Mutations in a minibinder against a DUF669 domain-containing protein

The binder covered a surface of the Acidaminococcus intestini DUF669 domain-containing protein formed mostly by strands and adjoining loops, where aromatic side chains lay among charged ones. All structures and outcomes described here were computed, and none was measured.

Target sequence: MINELQNRNWDDIEEATGGFDRPPAGGYLCTIVAVENIPDKQHVRLEWDIDEGDYQEVYRASALASGRHCPYDWRSYKEENLKYFKHFLSVLTKCNPGKFDYKTWNGDERAFVGLQFGAVIGYRESAYNGKIYENEYINRLIDRETLARGDFKVPELKKLPDEKRPKQQEQAPAAPVTEPFDCPF

Starting binder, 65 residues: GIVRLTAREAKDVMLEYLIEVEKDPIAIELIEDFDAEKYEGETYEFDIDDPYFFRDIFDDLYELR

The predicted pose of the binder on its target:
């Protein structure tokens, strides 16, 4: 007999039905938790997480619980993409005064681990076999000042085109996830 | 539910998504380089009800390459 529950009114207790609350689309201060250089493709692969607020470490926690990893973000250093890579380095410089400066950086990507950056996180749809998924992506890289001012547009859900939508839709369970294939824009 | 895909089927599913939805040339290049014929006859399981479904496919192909 659990005496404390003998005459409990359960109607005033909200049932916990599971799942992580995902970060809503918006601006977050994030950190780089790991890095890999892929020189034959001229990419750097970042693993990243949210680093402050209500969703701090949400992706490391999800990764630990599921045996997975933090979300990936790829940054190309091919010649045609150097303007975007420079923006990435500029954000790292502005977010990490005294810790990182792209003007003195020697090209060693290991220097990125532990650095902070601002990100606008959005959500996008994908579909497989009648199911629709909503997954996170980095919409923009922003500096601390831009993040603190809220000087960014919260992206709307990036929906599938109508011709790609399943005839009968099933929503995949929500979880804190990030697509590893974020567009630099 | 669990879906079973061959390496070829997993590659085709991932490329269709990347080309038509994500339009991410970096991810497309990574998956195009995967040699599915090296793993002919093998199948891989994915949970279609898992929100990580597409990431799990990408991760498996990336780790196999």
């Amino acid at each position: 007999m659990i005496n404390e529950l003998q005459n409990r009114n359960w109607d005033d207790i909200e049932e916990a039905t599971g799942g992580f609350d995902r970060p809503p689309a918006g601006g977050y201060l994030c950190t780089i938790v790991a890095v890999e250089n892929i020189p034959d493709k001229q990419h750097v692969r970042l693993e990243w997480d949210i680093d402050e607020g209500d969703y701090q470490e949400v992706y490391r926690a999800s990764a630990l619980a599921s045996g997975r990893h933090c979300p990936y973000d790829w940054r190309s250093y091919k010649e045609e993409n150097l303007k975007y890579f420079k923006h990435f380095l500029s954000v790292l410089t502005k977010c990490n005064p005294g810790k990182f400066d792209y003007k003195t950086w020697n090209g060693d990507e290991r220097a990125f681990v532990g650095l902070q950056f601002g990100a606008v996180i959005g959500y996008r749809e994908s579909a497989y076999n009648g199911k629709i998924y909503e997954n996170e992506y980095i919409n923009r890289l922003i500096d601390r000042e831009t993040l603190a001012r809220g000087d960014f547009k919260v992206p709307e859900l990036k929906k599938l085109p109508d011709e790609k939508r399943p005839k009968q839709q099933e929503q995949a369970p929500a979880a804190p996830v990030t697509e590893p294939f974020d567009c630099p824009f | 539910g669990i879906v079973r895909l061959t390496a070829r089927e997993a590659k085709d599913v991932m490329l269709e998504y990347l080309i038509e939805v994500e339009k991410d040339p970096i991810a497309i290049e990574l998956i195009e380089d995967f040699d599915a014929e090296k793993y002919e006859g093998e199948t891989y399981e994915f949970d279609i009800d898992d929100p990580y479904f597409f990431r799990d496919i990408f991760d498996d192909l990336y780790e196999l390459r």

Each design was made from the best binder so far, termed the template, and compared with it. Mutated residues always belonged to the binder, and their contact partners to the target.

The first design combined L5S and D56L. Leu5 had grazed target Tyr128, and Asp56 in helix 3 had formed a salt bridge with target Arg68. Predicted affinity decreased sharply, and no reliable pose emerged. Losing the salt bridge or the hydrophobic strand residue could have been responsible.

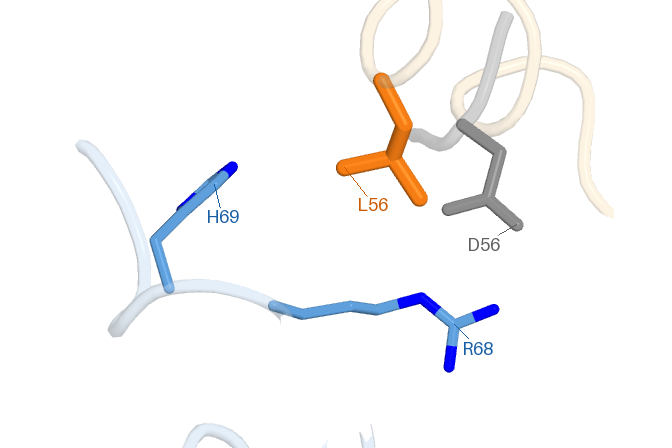
D56L is overlaid on the template's pose near target Arg68 and His69, with the old side chain gray, the new one orange and target residues blue. Only one of the repeated predictions is pictured each time, with dashes for its possible hydrogen bonds; the description keeps to bonds found in a majority of the models.

Y17F and E22L altered helix 1, where Tyr17 had rested on target Ser126 and Glu22 had paired with target Arg124. The predicted effect was about neutral, and the template was kept. Phe17 retained Ser126, while Leu22 hydrogen-bonded to Arg124 through its backbone and met target Cys183 and Phe185. New packing may have offset the lost salt bridge.

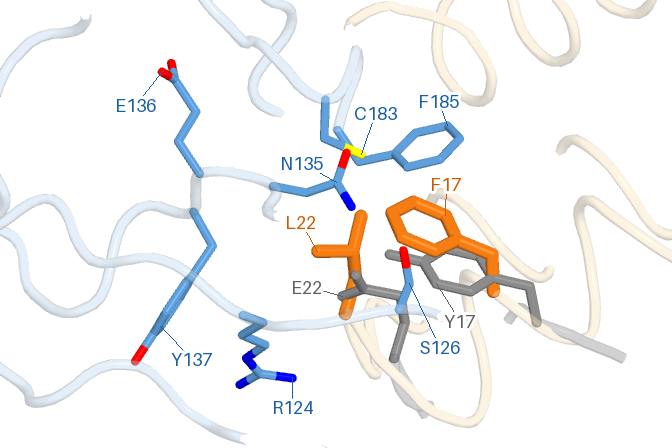
Y17F and E22L are shown with target Arg124, Ser126, Cys183 and Phe185.

Y17K and F58Q replaced rings that had lain against target Ser126 and Trp74, respectively. Set against the template, modelled binding was far inferior. The binder could not be placed with confidence, perhaps because flexible polar side chains replaced aromatic packing poorly.

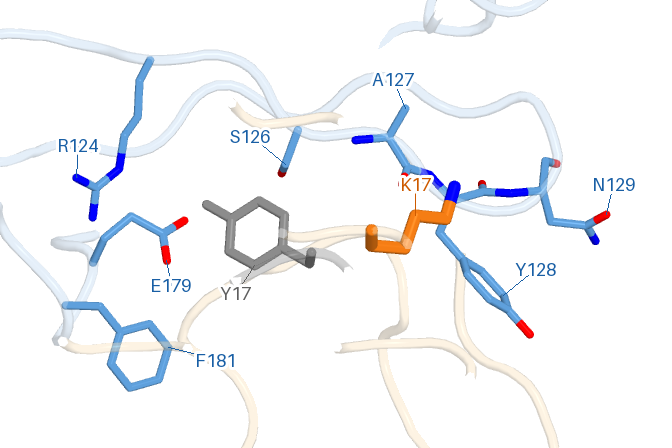
Y17K is overlaid on the template's pose near target Arg124, Ser126 and Tyr128.

A27P changed a helix 2 residue with no steady partner, and F54H changed a ring contacting target Ser126, Ala127, Tyr128 and Tyr133. The predicted outcome was an improvement, and this design became the template. Pro27 packed against target Trp74, while His54 kept Tyr133 and hydrogen-bonded to Ser126. Either new interaction could have supplied the gain.

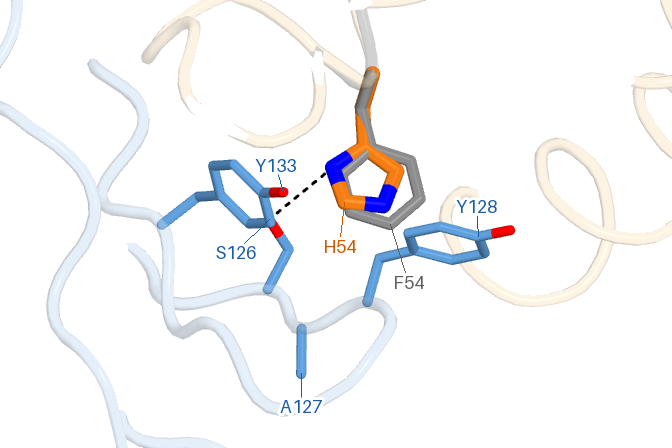
F54H is shown with target Ser126, Ala127, Tyr128 and Tyr133.

E20D shortened a side chain touching target Lys164, and F53E replaced a ring lying against target Tyr128 and Tyr133. All told, the variant was predicted to bind much more weakly and had no dependable pose. A carboxylate beside the tyrosines was plausibly costly, although its effect was not isolated.

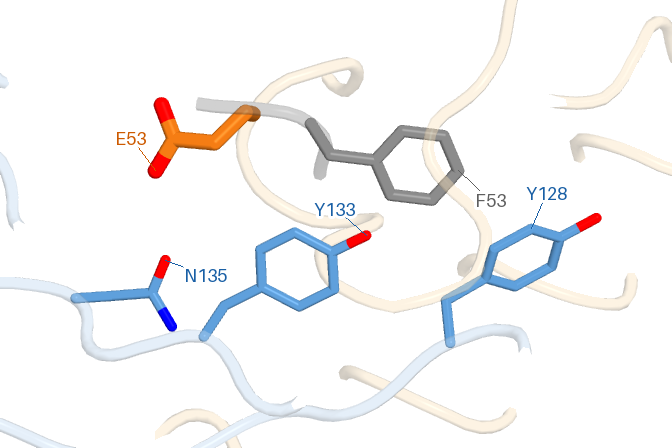
F53E is overlaid on the template's pose near target Tyr128 and Tyr133.

I26V was paired with D56N. Ile26 had contacted target His43, Trp74 and Ser76, and Asp56 had bridged to target Arg68. Predicted affinity increased, and both mutations were carried forward. The smaller Val26 kept His43 and Trp74, and Asn56 hydrogen-bonded to Arg68. That arginine exchanged its salt bridge with binder Asp50 for one with Asp59, while binder Tyr52 gained a hydrogen bond to target Glu136. The benefit may have come from this rearranged polar network.

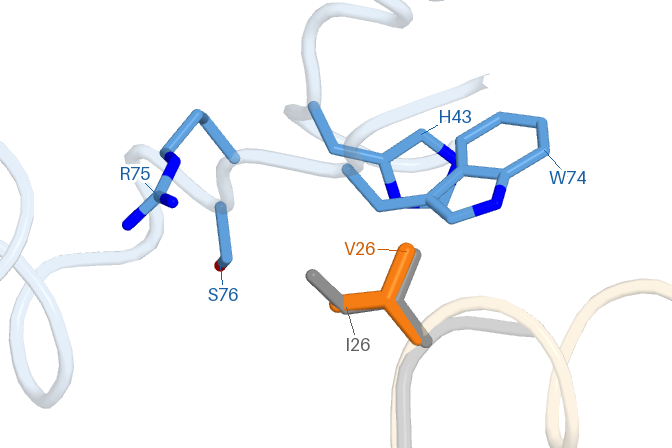
I26V is shown with target His43, Trp74 and Ser76.

K23Q and P51L fell in loops, where Lys23 had lacked a steady partner and Pro51 had brushed target Tyr133 and Asn135. The computed effect was strongly unfavorable. Both new residues made only marginal contact, and binder Tyr52 lost its hydrogen bond to target Glu136. The rigid proline may have held its neighbor in position.

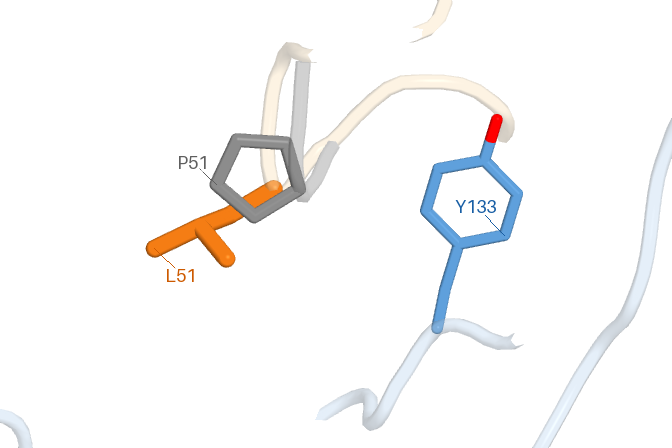
P51L is shown with target Tyr133.

D50R and P51H changed adjacent loop residues that had both lightly touched target Tyr133. Predicted binding was far inferior to the template's, with no credible pose. Removing proline may have loosened the loop, and the charge reversal may have been unwelcome near target Arg68.

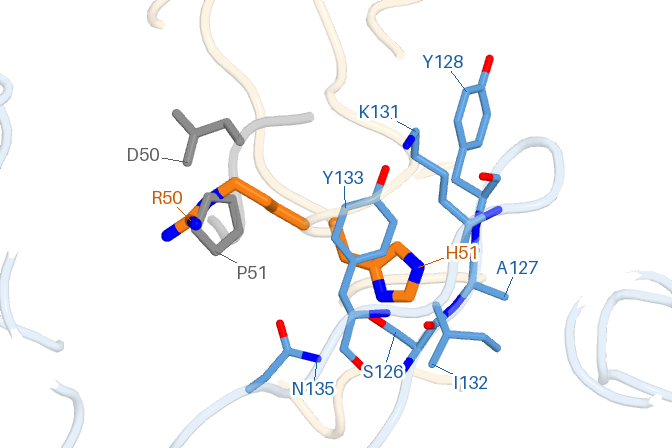
D50R and P51H are overlaid on the template's pose near target Lys131, Tyr133 and Asn135.

D49N and D59Y removed carboxylates that had paired with target Lys131 and Arg68, respectively. The outcome was a decline in predicted binding. Asn49 hydrogen-bonded to Lys131, and Tyr59 lay against target His69 and Tyr72, bonding to the latter's backbone. These contacts apparently did not repay the lost salt bridges.

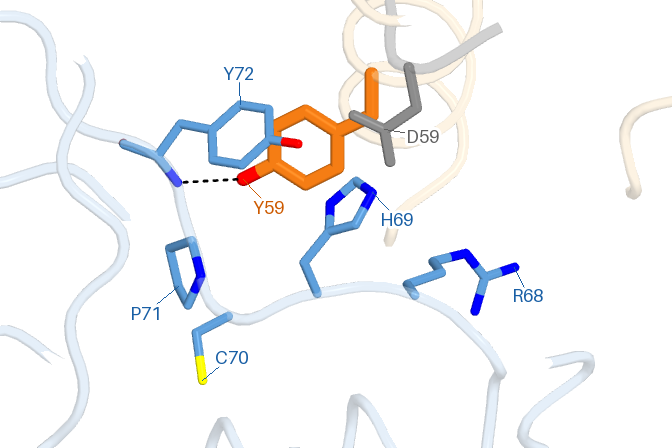
D59Y is shown with target Arg68, His69 and Tyr72.

V3I and L5Y enlarged strand 1 residues, of which Val3 had rested against target Tyr128 and Leu5 had only skimmed it. Overall, the variant was expected to bind far more weakly. No reliable pose was found, possibly because the added bulk crowded Tyr128 or disturbed the binder's fold.

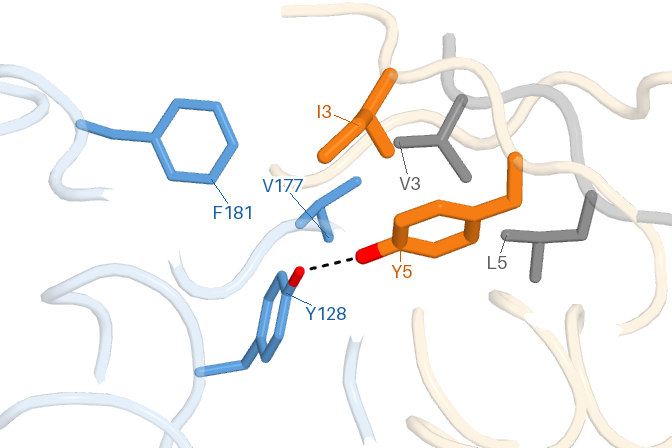
V3I and L5Y are shown with target Tyr128, Val177 and Phe181.

P27I accompanied Y62W. Pro27 had contacted target Trp74, and Tyr62 had hydrogen-bonded to target Glu36 and Arg45. Predicted affinity was roughly maintained, and the template stood. Both new residues touched Trp74, and Trp62 kept a contact with target Ile38, so nonpolar packing may have balanced the lost hydrogen bonds.

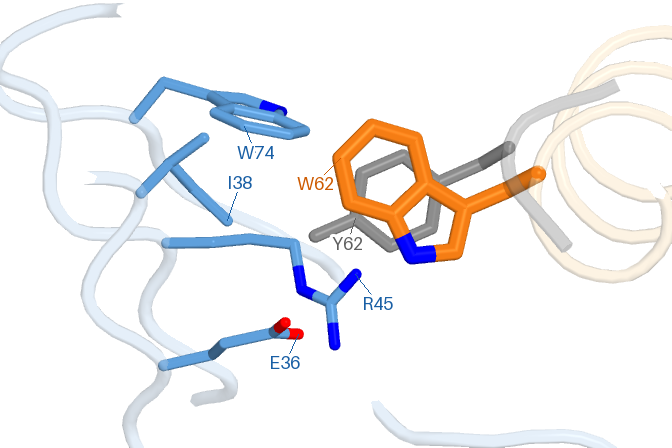
Y62W is shown with target Glu36, Ile38, Arg45 and Trp74.

P27I was then combined with P51F, replacing the prolines beside target Trp74 and Tyr133. The modelled effect on binding was highly unfavorable. Ile27 kept Trp74 and Phe51 reached target Arg22, but the bond from binder Tyr52 to target Glu136 was lost again. Because P27I had been tolerated in the preceding design, P51F was the likelier cause.

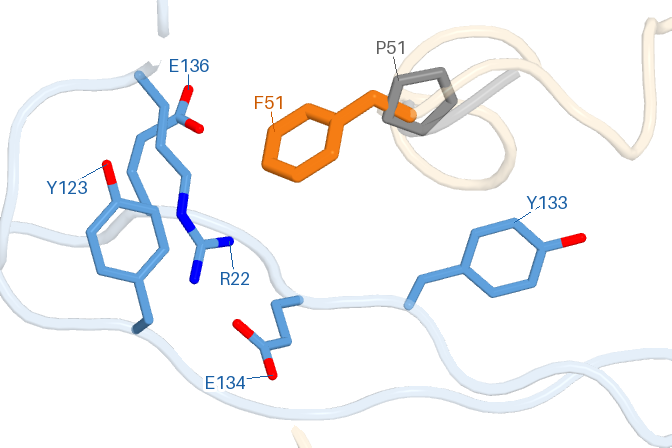
P51F is shown with target Arg22, Tyr133 and Glu136.

L30S and D50L replaced a leucine lying against target His43 and Trp74 and an aspartate grazing target Tyr133. Compared with the template, computed binding was greatly inferior, and the pose was uncertain. A small polar serine would probably have covered the tryptophan poorly, though D50L may also have contributed.

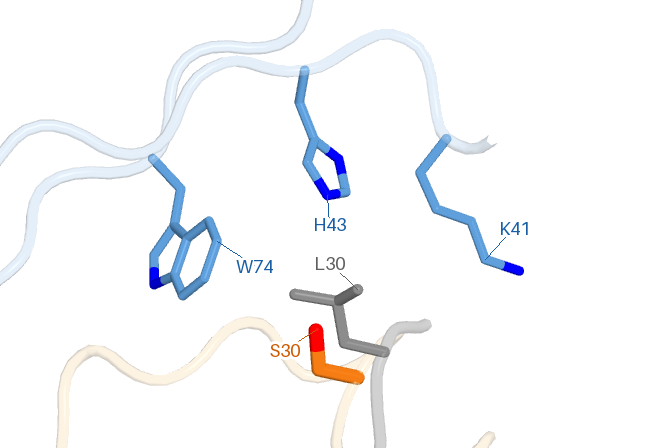
L30S is overlaid on the template's pose near target Lys41, His43 and Trp74.

I48E and F53L altered residues that had both packed against target Tyr128, with Ile48 also touching Lys131 and Phe53 touching Tyr133. The predicted outcome was a steep decline. Glu48 gained a salt bridge to Lys131 and a hydrogen bond to target Asn129, and Leu53 retained both tyrosines. The new polar bonds presumably could not compensate for reduced hydrophobic surface.

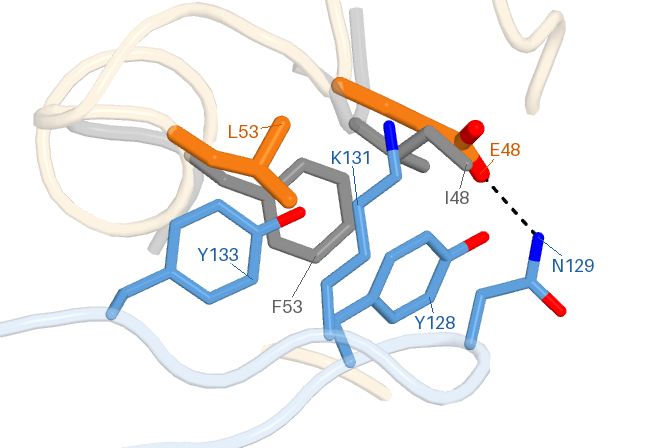
I48E and F53L are shown with target Tyr128, Asn129, Lys131 and Tyr133.

V13G and L30P changed helical residues, Val13 having contacted target Tyr128 and Leu30 target His43 and Trp74. In sum, the variant was predicted to bind much more weakly, and it lacked a trustworthy pose. Glycine and proline both tend to destabilize helix interiors, so the fold may have suffered along with the packing.

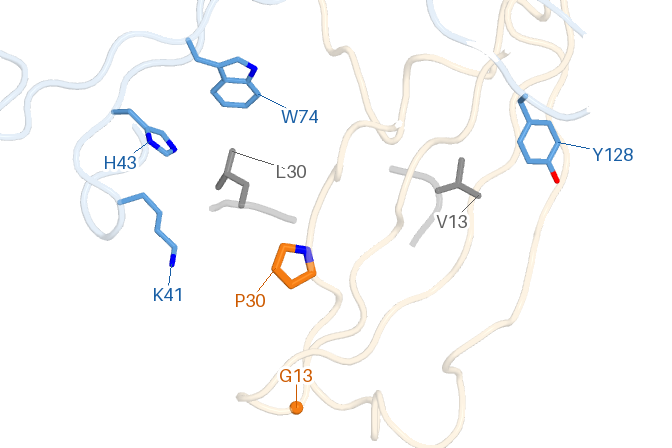
V13G and L30P are overlaid on the template's pose near target His43, Trp74 and Tyr128.

D33E lengthened the salt-bridge partner of target Lys41, and H54F reverted the histidine that had hydrogen-bonded to target Ser126. Predicted affinity increased, and this design became the template. Glu33 kept the bridge, Phe54 regained target Ala127 and Tyr128, and the backbone of binder Pro51 bonded to target Asn135. Position 54 had now changed in both directions in improved designs, so the partner mutations may have mattered more than the choice of ring.

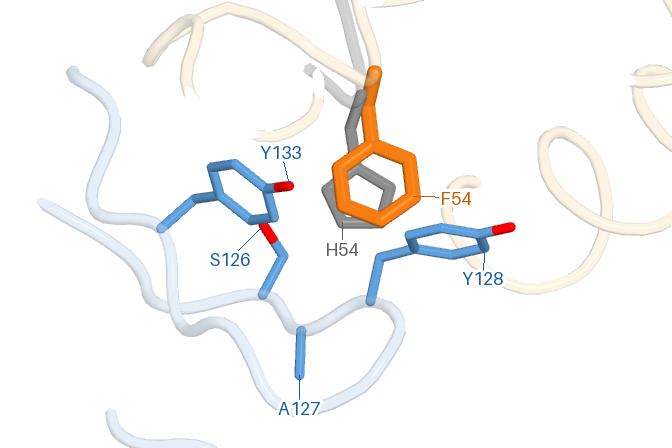
H54F is shown with target Ser126, Ala127, Tyr128 and Tyr133.

Y17F and L30A trimmed side chains that had rested on target Ser126 and Trp74, respectively. The predicted effect was strongly unfavorable. Phe17 kept Ser126, but Ala30 made no steady contact, the pose shifted, and binder Glu20 lost its salt bridge to target Lys164. Alanine was probably too short to reach Trp74, although Y17F could have shared the cost.

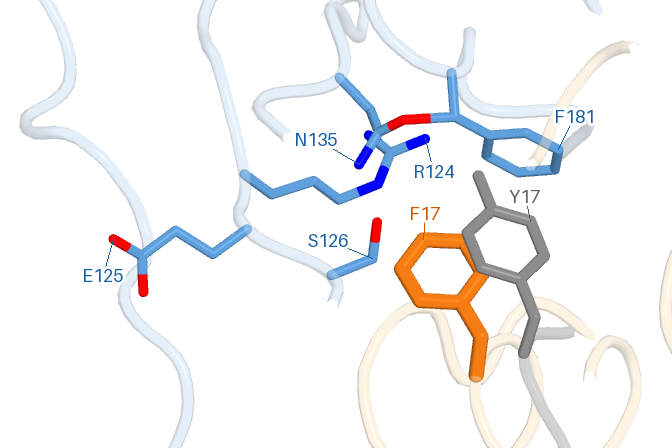
Y17F is shown with target Arg124, Ser126 and Phe181.

Y17F was also paired with E22Y, changing the residues that had packed against target Ser126 and bridged to target Arg124. Modelled binding was far inferior to the template's. Both rings kept those partners, but the salt bridge disappeared and binder Val21 left Ser126. Unlike Leu22 earlier, Tyr22 gained no contacts, which may explain the different result.

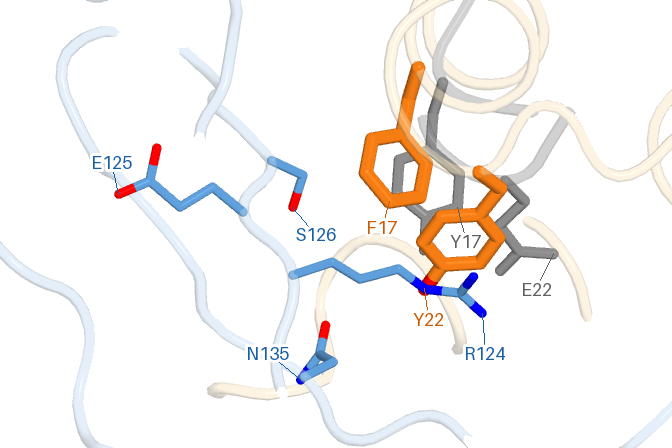
Y17F and E22Y are shown with target Arg124, Ser126 and Asn135.

The best design carried I26V, A27P, D33E and D56N, with Phe54 restored. It was predicted to bind far better than the starting binder, and its interface was modelled with confidence.

Final sequence: GIVRLTAREAKDVMLEYLIEVEKDPVPIELIEEFDAEKYEGETYEFDIDDPYFFRNIFDDLYELR

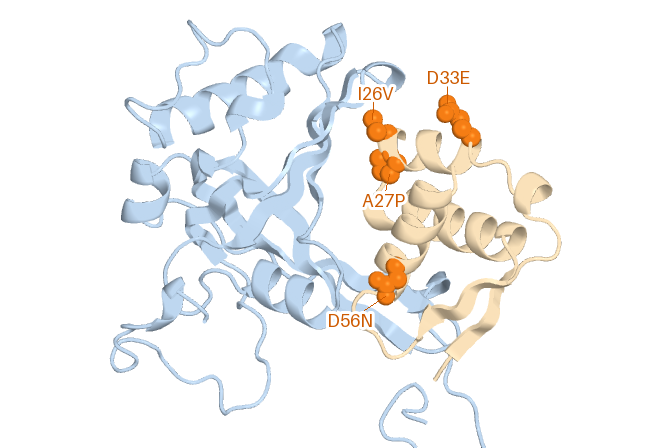
The final complex is shown with the target pale blue, the binder pale orange and side chains differing from the start as orange spheres.

The predictions favored nonpolar cover over two aromatic patches, although paired mutations left individual preferences as inferences. Target Trp74 was best served by binder Val26, proline or isoleucine at 27, Leu30 and Phe58. The patch around target Tyr128 and Tyr133 was served by binder Val3, Val13, Ile48, Phe53 and either phenylalanine or histidine at 54, with Tyr17 on nearby target Ser126.

Around these patches, the favored binder presented acidic residues at 20, 22, 33 and 49 to target Lys164, Arg124, Lys41 and Lys131, respectively. It also placed neutral Asn56 at target Arg68 and Asp59 at target His69. The predictions argued against replacing binder Pro51, shrinking Leu30, putting charges at the hydrophobic positions, and giving up salt bridges without adequate compensating contacts.